# Shaping a nanobody against 6-carboxy-5,6,7,8-tetrahydropterin synthase

A tryptophan, with a histidine one helical turn away, marks this site on 6-carboxy-5,6,7,8-tetrahydropterin synthase. Beside it runs a second helix carrying a phenylalanine and acidic side chains.

Target sequence: MSDNVPTVGLPPGSFTIGKSFSFEAGHQLPGLPIGHKCARGHGHSYRVEVILTCGTLAPPGFVTDFGDLSPFKDFIDEHLDHRNLHEVLPVEPTAELIAQYLAGWFLQHLEPALPGRLMAVCVYETATSWARFDVVRNA

Starting nanobody: EVQLVESGGGLVQPGGSLTLSCAASGFTFSSRMMAWYRQAPGKKRELVAFILPKGKAYYMDSVKGRFTISRDNAKNSVYLQMNSLRAEDTAVYYCAAEDLRVLSSSWGQGTLVTVSS

All structures and outcomes here are computed predictions of the interface and its quality, with no experiment behind them. Residues are numbered sequentially along each chain, without an antibody numbering scheme. Substitutions are always in the binder, and each variant is made from and compared with the working design, the best so far.

## CDR2 and the target helices

Q: What does F50H do in CDR2?

A: The variant ranks lower and is set aside. The binder's Phe50 lies against target Trp105 and His109, whereas the histidine variant has no reliably modelled position. A smaller, more polar ring is probably a poorer partner for this aromatic patch.

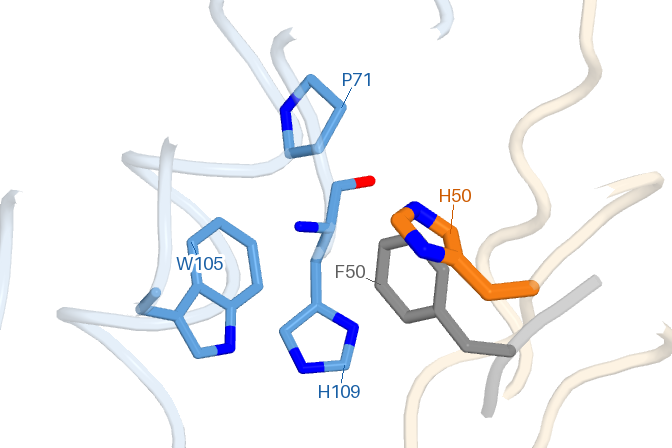
F50H near target Pro71, Trp105 and His109, with the old side chain gray, the new one orange and the target's residues blue. Only one of the repeated predictions is pictured each time, with dashes for its possible hydrogen bonds; the text goes by what most predictions agree on, which may be fewer bonds.

Q: How does Y58W, further along CDR2, fare?

A: It is predicted to be tolerated, ranking about the same, and the working design stays. The binder's Tyr58 touches target Pro71 and Asp74 and hydrogen-bonds to the latter. Trp58 keeps Pro71, gives up Asp74 and reaches target Ala113, which binder Met60 no longer touches. The hydrogen bond seems dispensable when a large ring supplies other packing.

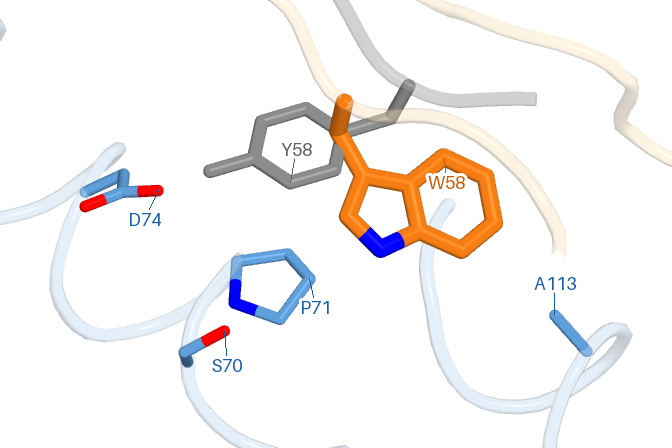
Y58W with target Ser70, Pro71, Asp74 and Ala113.

Q: What happens when L52I and Y58N are combined in CDR2?

A: The modelled interface deteriorates. Binder Leu52 normally nestles among target Asp74, Phe75 and Glu78, while Tyr58 covers Pro71 and Asp74. The variant cannot be placed with confidence. Isoleucine branches closer to the backbone and asparagine lacks a ring, so either could spoil the fit.

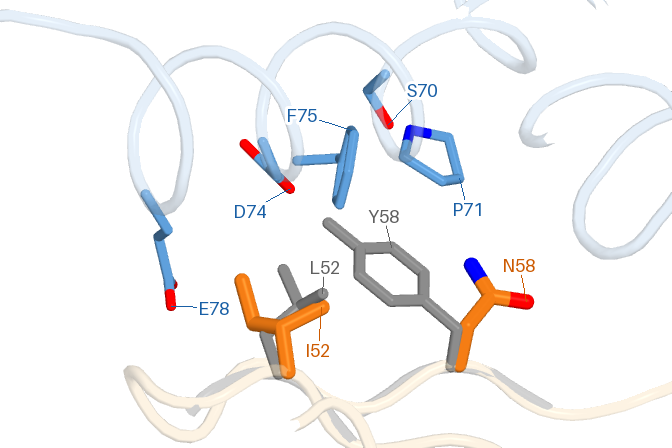
L52I and Y58N laid onto the earlier design's pose, with target Pro71, Asp74, Phe75 and Glu78.

Q: What about F50D with K56R?

A: This CDR2 pair comes out behind in the prediction. It replaces the binder's ring against target Trp105 and His109, along with the lysine that forms a salt bridge to target Asp74, and no dependable complex emerges. Arginine keeps the positive charge, so burying an aspartate is the likelier problem, though the effects are not separated.

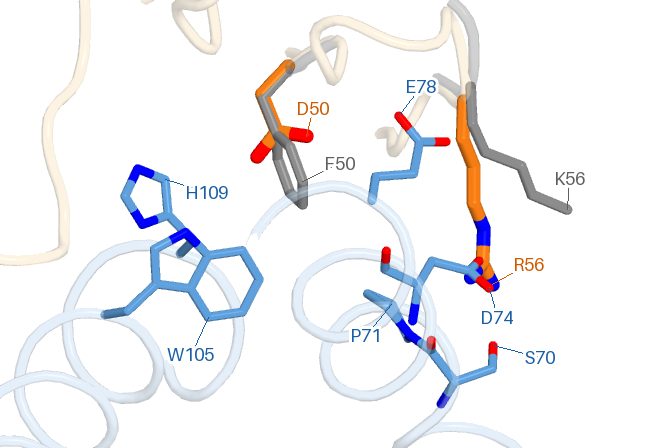
F50D and K56R on the earlier design's pose, with target Asp74, Glu78, Trp105 and His109.

## CDR3 and its neighbouring loops

Q: How do K54N in CDR2 and L103I in CDR3 perform together?

A: They rank lower. Binder Lys54 rests on target Glu78 and makes a backbone hydrogen bond to it, while binder Leu103 meets target Tyr101 and Gly104. The variant's placement is uncertain. A shorter side chain at 54 or a differently branched one at 103 might loosen the packing.

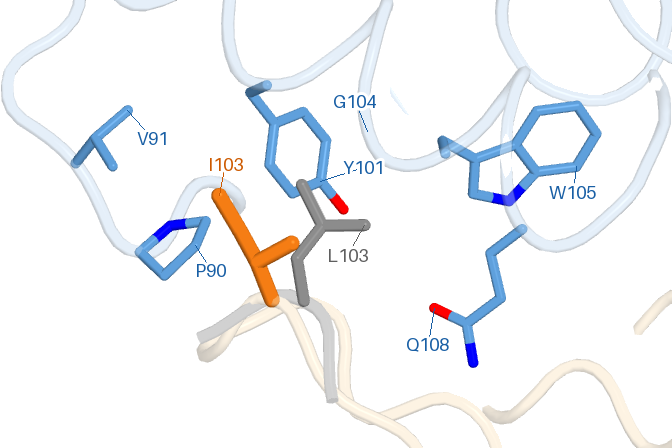
L103I with target Pro90, Tyr101, Gly104, Trp105 and Gln108.

Q: What follows from Y58R in CDR2 plus E98H in CDR3?

A: The prediction puts this variant behind, so the starting sequence remains the working design. Binder Tyr58 hydrogen-bonds to target Asp74, and binder Glu98 to target His109. Arginine could in principle pair with Asp74, but there is no trustworthy arrangement to show it, and neither substitution can be blamed alone.

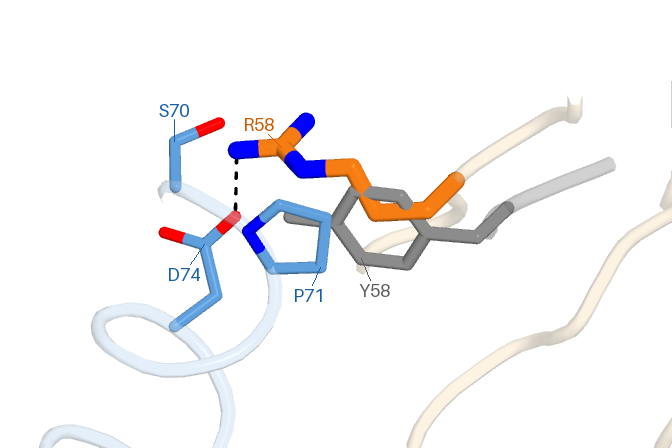
Y58R beside target Ser70, Pro71 and Asp74.

Q: What do R101S and L103K do in CDR3?

A: The modelled interface improves greatly, and this variant becomes the working design. Binder Arg101 only grazed target Pro90, and Leu103 lay against target Tyr101 and Gly104. Neither new residue holds a steady contact.

Instead, the nanobody shifts. Its Pro53 meets target Glu78, and its Asp99 hydrogen-bonds to target His79 and Tyr101. Binder Met60 leaves target Ala113, and binder Glu98 loses its hydrogen bond to His109. The benefit plausibly comes from this reseating, which cannot be assigned to either substitution.

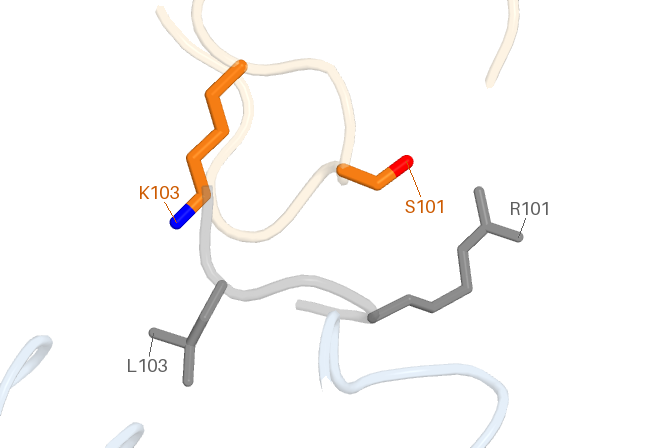
R101S and L103K, with the old binder laid onto the new pose and no target residue close enough to draw.

## CDR1 and CDR3 around target His79

Q: What is the effect of R32N in CDR1?

A: It ranks lower and is not kept. Binder Arg32 brushes target His79, Glu87 and Val88, while Asn32 makes no lasting contact. Binder Met60 regains target Ala113, but Met33 loses target Phe75 and Asp99 loses its hydrogen bond to target His79. The cost may therefore be indirect.

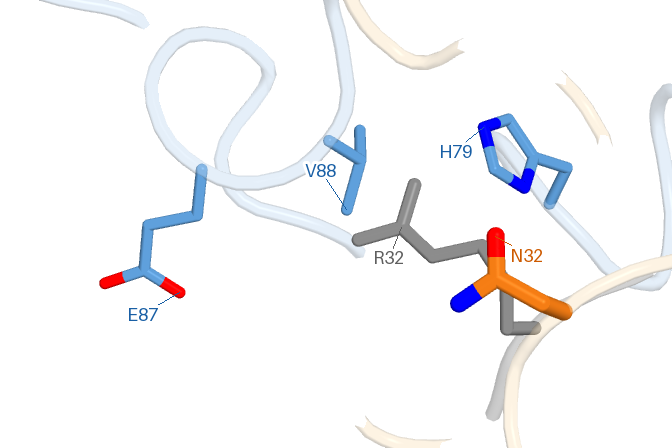
R32N with target His79, Glu87 and Val88.

Q: How does M33F in CDR1 fare alongside K56R?

A: The variant falls far behind in the prediction. Binder Met33 fits among target Phe75, Trp105 and His109, and Lys56 pairs with target Asp74. With both replaced, no convincing binding arrangement appears. A rigid ring may not fit where flexible methionine does, but K56R also featured in an earlier losing pair and could contribute.

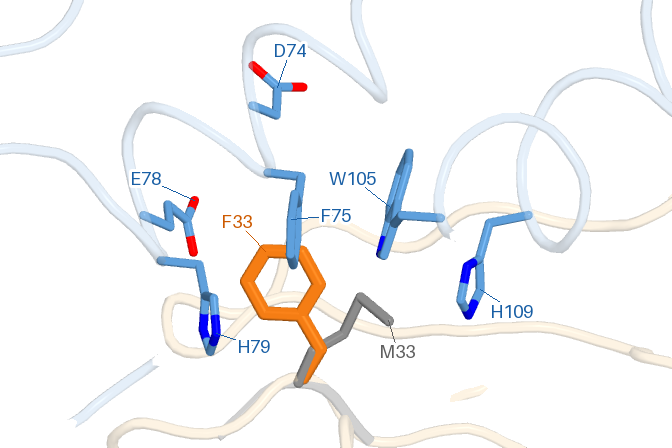
M33F on the earlier design's pose, among target Phe75, His79, Trp105 and His109.

Q: What does the charge reversal D99K do in CDR3?

A: It is predicted to be advantageous and joins the working design. Binder Asp99 touched target Pro90 and Tyr101 and hydrogen-bonded to His79 and Tyr101. Lys99 keeps only the Pro90 contact, while binder Arg32 gains a hydrogen bond to the backbone of target Val88. These contacts do not readily explain the gain, though a positive charge may suit the neighbourhood of target Glu87.

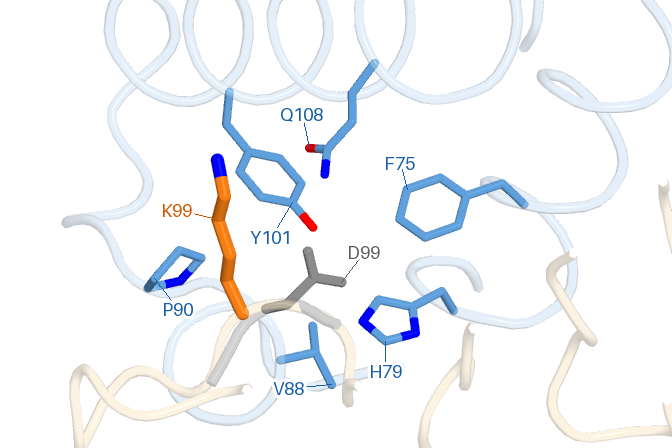
D99K with target His79, Val88, Pro90 and Tyr101.

## The aromatic patch around target Trp105

Q: What comes of F50N in CDR2 with L100S in CDR3?

A: The modelled interface deteriorates sharply. Binder Phe50 still covers target Trp105 and His109 in the working design, whereas Leu100 only skims target Pro90. The variant has no reliable placement. Losing the ring is the likelier cause, in keeping with F50H, although L100S is not examined alone.

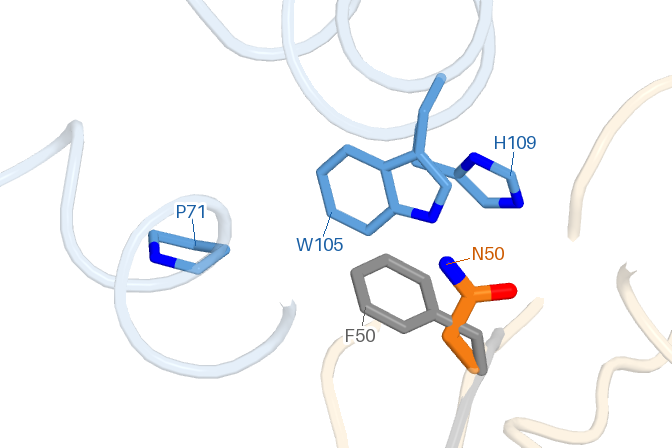
F50N on the earlier design's pose, facing target Pro71, Trp105 and His109.

Q: And F50Y together with K54N?

A: This pair ranks far lower. The binder's contacts at stake are with target Trp105 and His109 from position 50, and Glu78 from position 54, and the new complex is too uncertain to interpret. Tyrosine's hydroxyl may lack room or a partner, but K54N, also part of an earlier losing pair, could share responsibility.

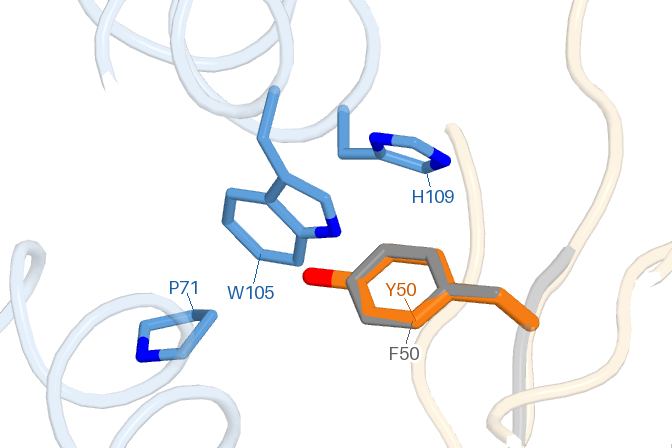
F50Y on the earlier design's pose, beside target Pro71, Trp105 and His109.

Q: How does E98W fare in CDR3?

A: It comes out behind in the prediction. Binder Glu98 touches target Phe75 and His79 and hydrogen-bonds to Tyr101. Trp98 also bonds to Tyr101 and spreads over Phe75, Tyr101, Gly104, Trp105 and His109. Elsewhere, binder Met33 and Pro53 gain contacts with target His79, and Met60 with target Pro112.

However, binder Arg32 loses its hydrogen bond to the target's Val88 backbone, and Lys99 leaves target Pro90. Those losses along the target loop may outweigh the broader packing.

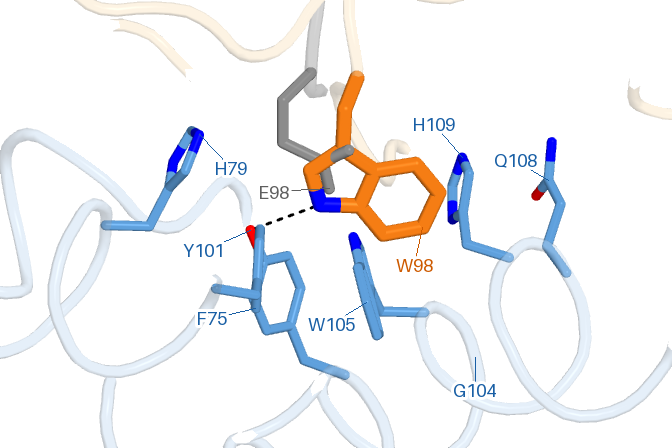
E98W among target Phe75, His79, Tyr101, Gly104, Trp105 and His109.

Q: What happens with R32N in CDR1 and S101R in CDR3?

A: The variant ranks higher and becomes the working design. Binder Arg32 had hydrogen-bonded to target His79 and the backbone of Glu87 and Val88, while Asn32 simply rests against His79. Binder Ser101 lightly touched target His86, Leu89 and Pro90, whereas the restored Arg101 lies against His109.

Binder Met33 gains a backbone hydrogen bond to target His79, and Glu98 gains packing against target Tyr101 and Trp105. Binder Tyr37 loses its hydrogen bond to target Gln108, and Lys99 its contact with Pro90. Since R32N alone ranked lower, Arg101 may drive the gain, but D99K has entered in between, so the credit remains uncertain.

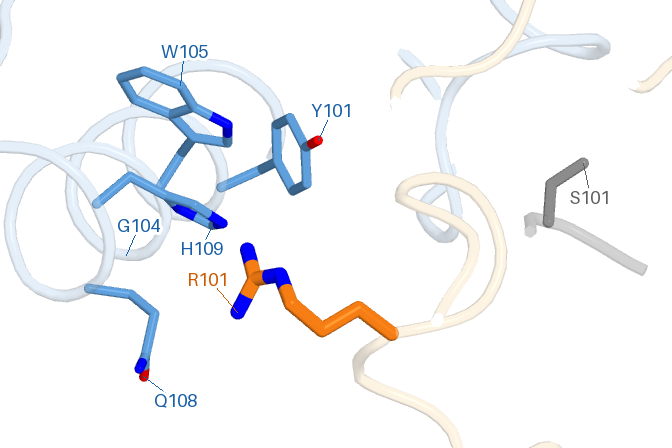
S101R, with the old binder laid onto the new pose, near target Tyr101, Trp105, Gln108 and His109.

## The helix bearing target Asp74 and Phe75

Q: What do M33R in CDR1 and Y58I in CDR2 do together?

A: They are predicted to be severely damaging. Binder Met33 sits among target Phe75, Trp105 and His109, while Tyr58 touches target Pro71 and hydrogen-bonds to Asp74. The variant cannot be positioned reliably. Burying a charge at 33 and removing the ring at 58 are both plausible causes.

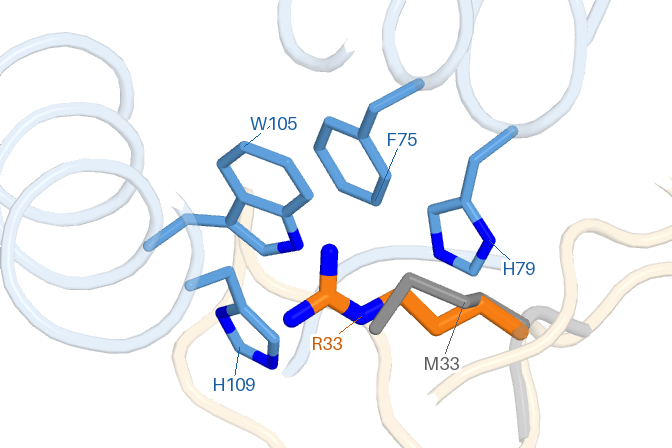
M33R on the earlier design's pose, with target Phe75, His79, Trp105 and His109.

Q: How does CDR2 respond to L52Y with K56N?

A: The variant ranks far lower. Binder Leu52 fits against target Asp74, Phe75 and Glu78, next to the salt bridge from Lys56 to Asp74. No credible complex shows the new contacts, but tyrosine may crowd the helix, and neutral asparagine cannot form a salt bridge.

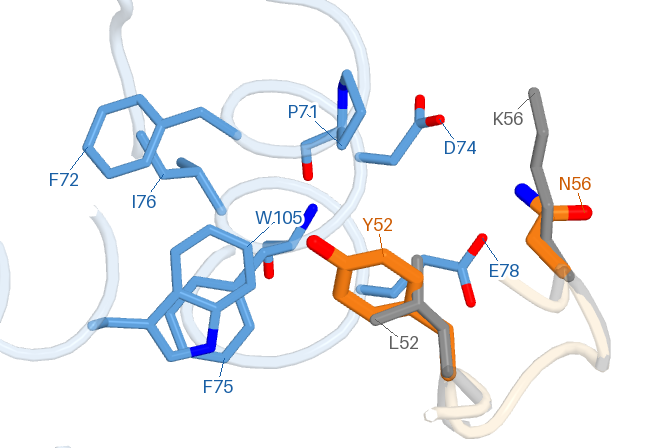
L52Y and K56N on the earlier design's pose, with target Pro71, Asp74, Phe75 and Glu78.

Q: What results from Y58K in CDR2 and R101L in CDR3?

A: The modelled interface deteriorates greatly, and the working design stays. Binder Lys58 still touches target Pro71 but lacks tyrosine's hydrogen bond to Asp74. Leu101 gives up arginine's contact with target His109 and finds no steady replacement.

Binder Tyr37 switches its hydrogen bond from target His109 to Gln108, and Lys103 leaves target Pro90. New contacts from binder Lys56 to target Asp74 and from Lys99 to the target's His86 backbone apparently do not compensate. Reduced coverage of His109 and the missing ring at 58 may both matter.

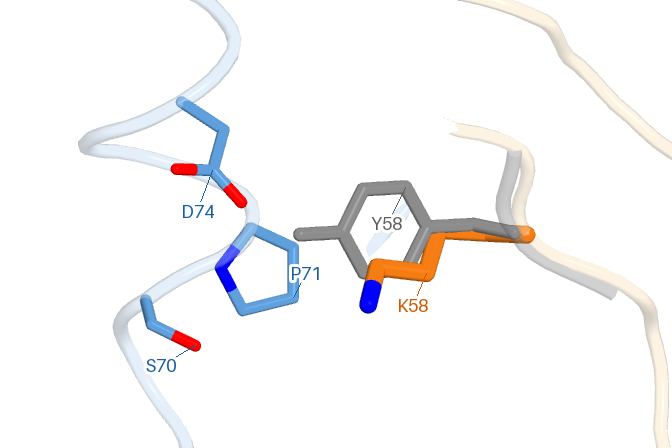
Y58K beside target Ser70, Pro71 and Asp74.

## The whole interface

The best design overall is the one reached with R32N and S101R, and it comes out far ahead of the start in the prediction. It differs from the start by R32N, D99K and L103K, with position 101 back at arginine.

Final nanobody: EVQLVESGGGLVQPGGSLTLSCAASGFTFSSNMMAWYRQAPGKKRELVAFILPKGKAYYMDSVKGRFTISRDNAKNSVYLQMNSLRAEDTAVYYCAAEKLRVKSSSWGQGTLVTVSS

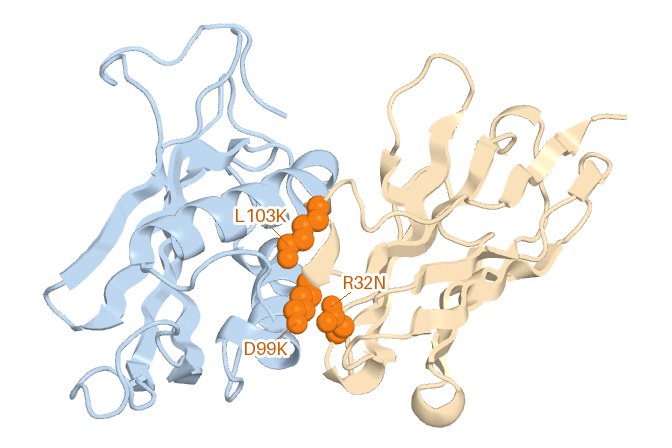
The final complex, with the target pale blue, the binder pale orange and the side chains that differ from the start as orange spheres.

The predictions favor a hydrophobic centre: binder Phe50 and flexible Met33 against target Trp105 and His109, with Met33 and Leu52 covering Phe75. Framework Tyr37 and Leu47 also meet target His109. Along the acidic helix, the favored design keeps Lys54 at target Glu78, Lys56 at Asp74, and a large ring at 58, tyrosine or tryptophan, over Pro71.

In CDR3, they favor Glu98 hydrogen-bonding to target Tyr101, followed by positively charged side chains: Lys99 at target Glu87 and Val88, Arg101 at His109, and Lys103 at Pro90. In CDR1, Asn32 against target His79 is favored only in the company of Lys99 and Arg101.

The predictions argue most directly against histidine at binder position 50 and tryptophan at 98. With less certainty, because the substitutions come in pairs, they also discourage other polar residues at 50, a ring or charge at 33, reshaping Leu52, replacing Lys54 or Lys56, and removing the ring at 58.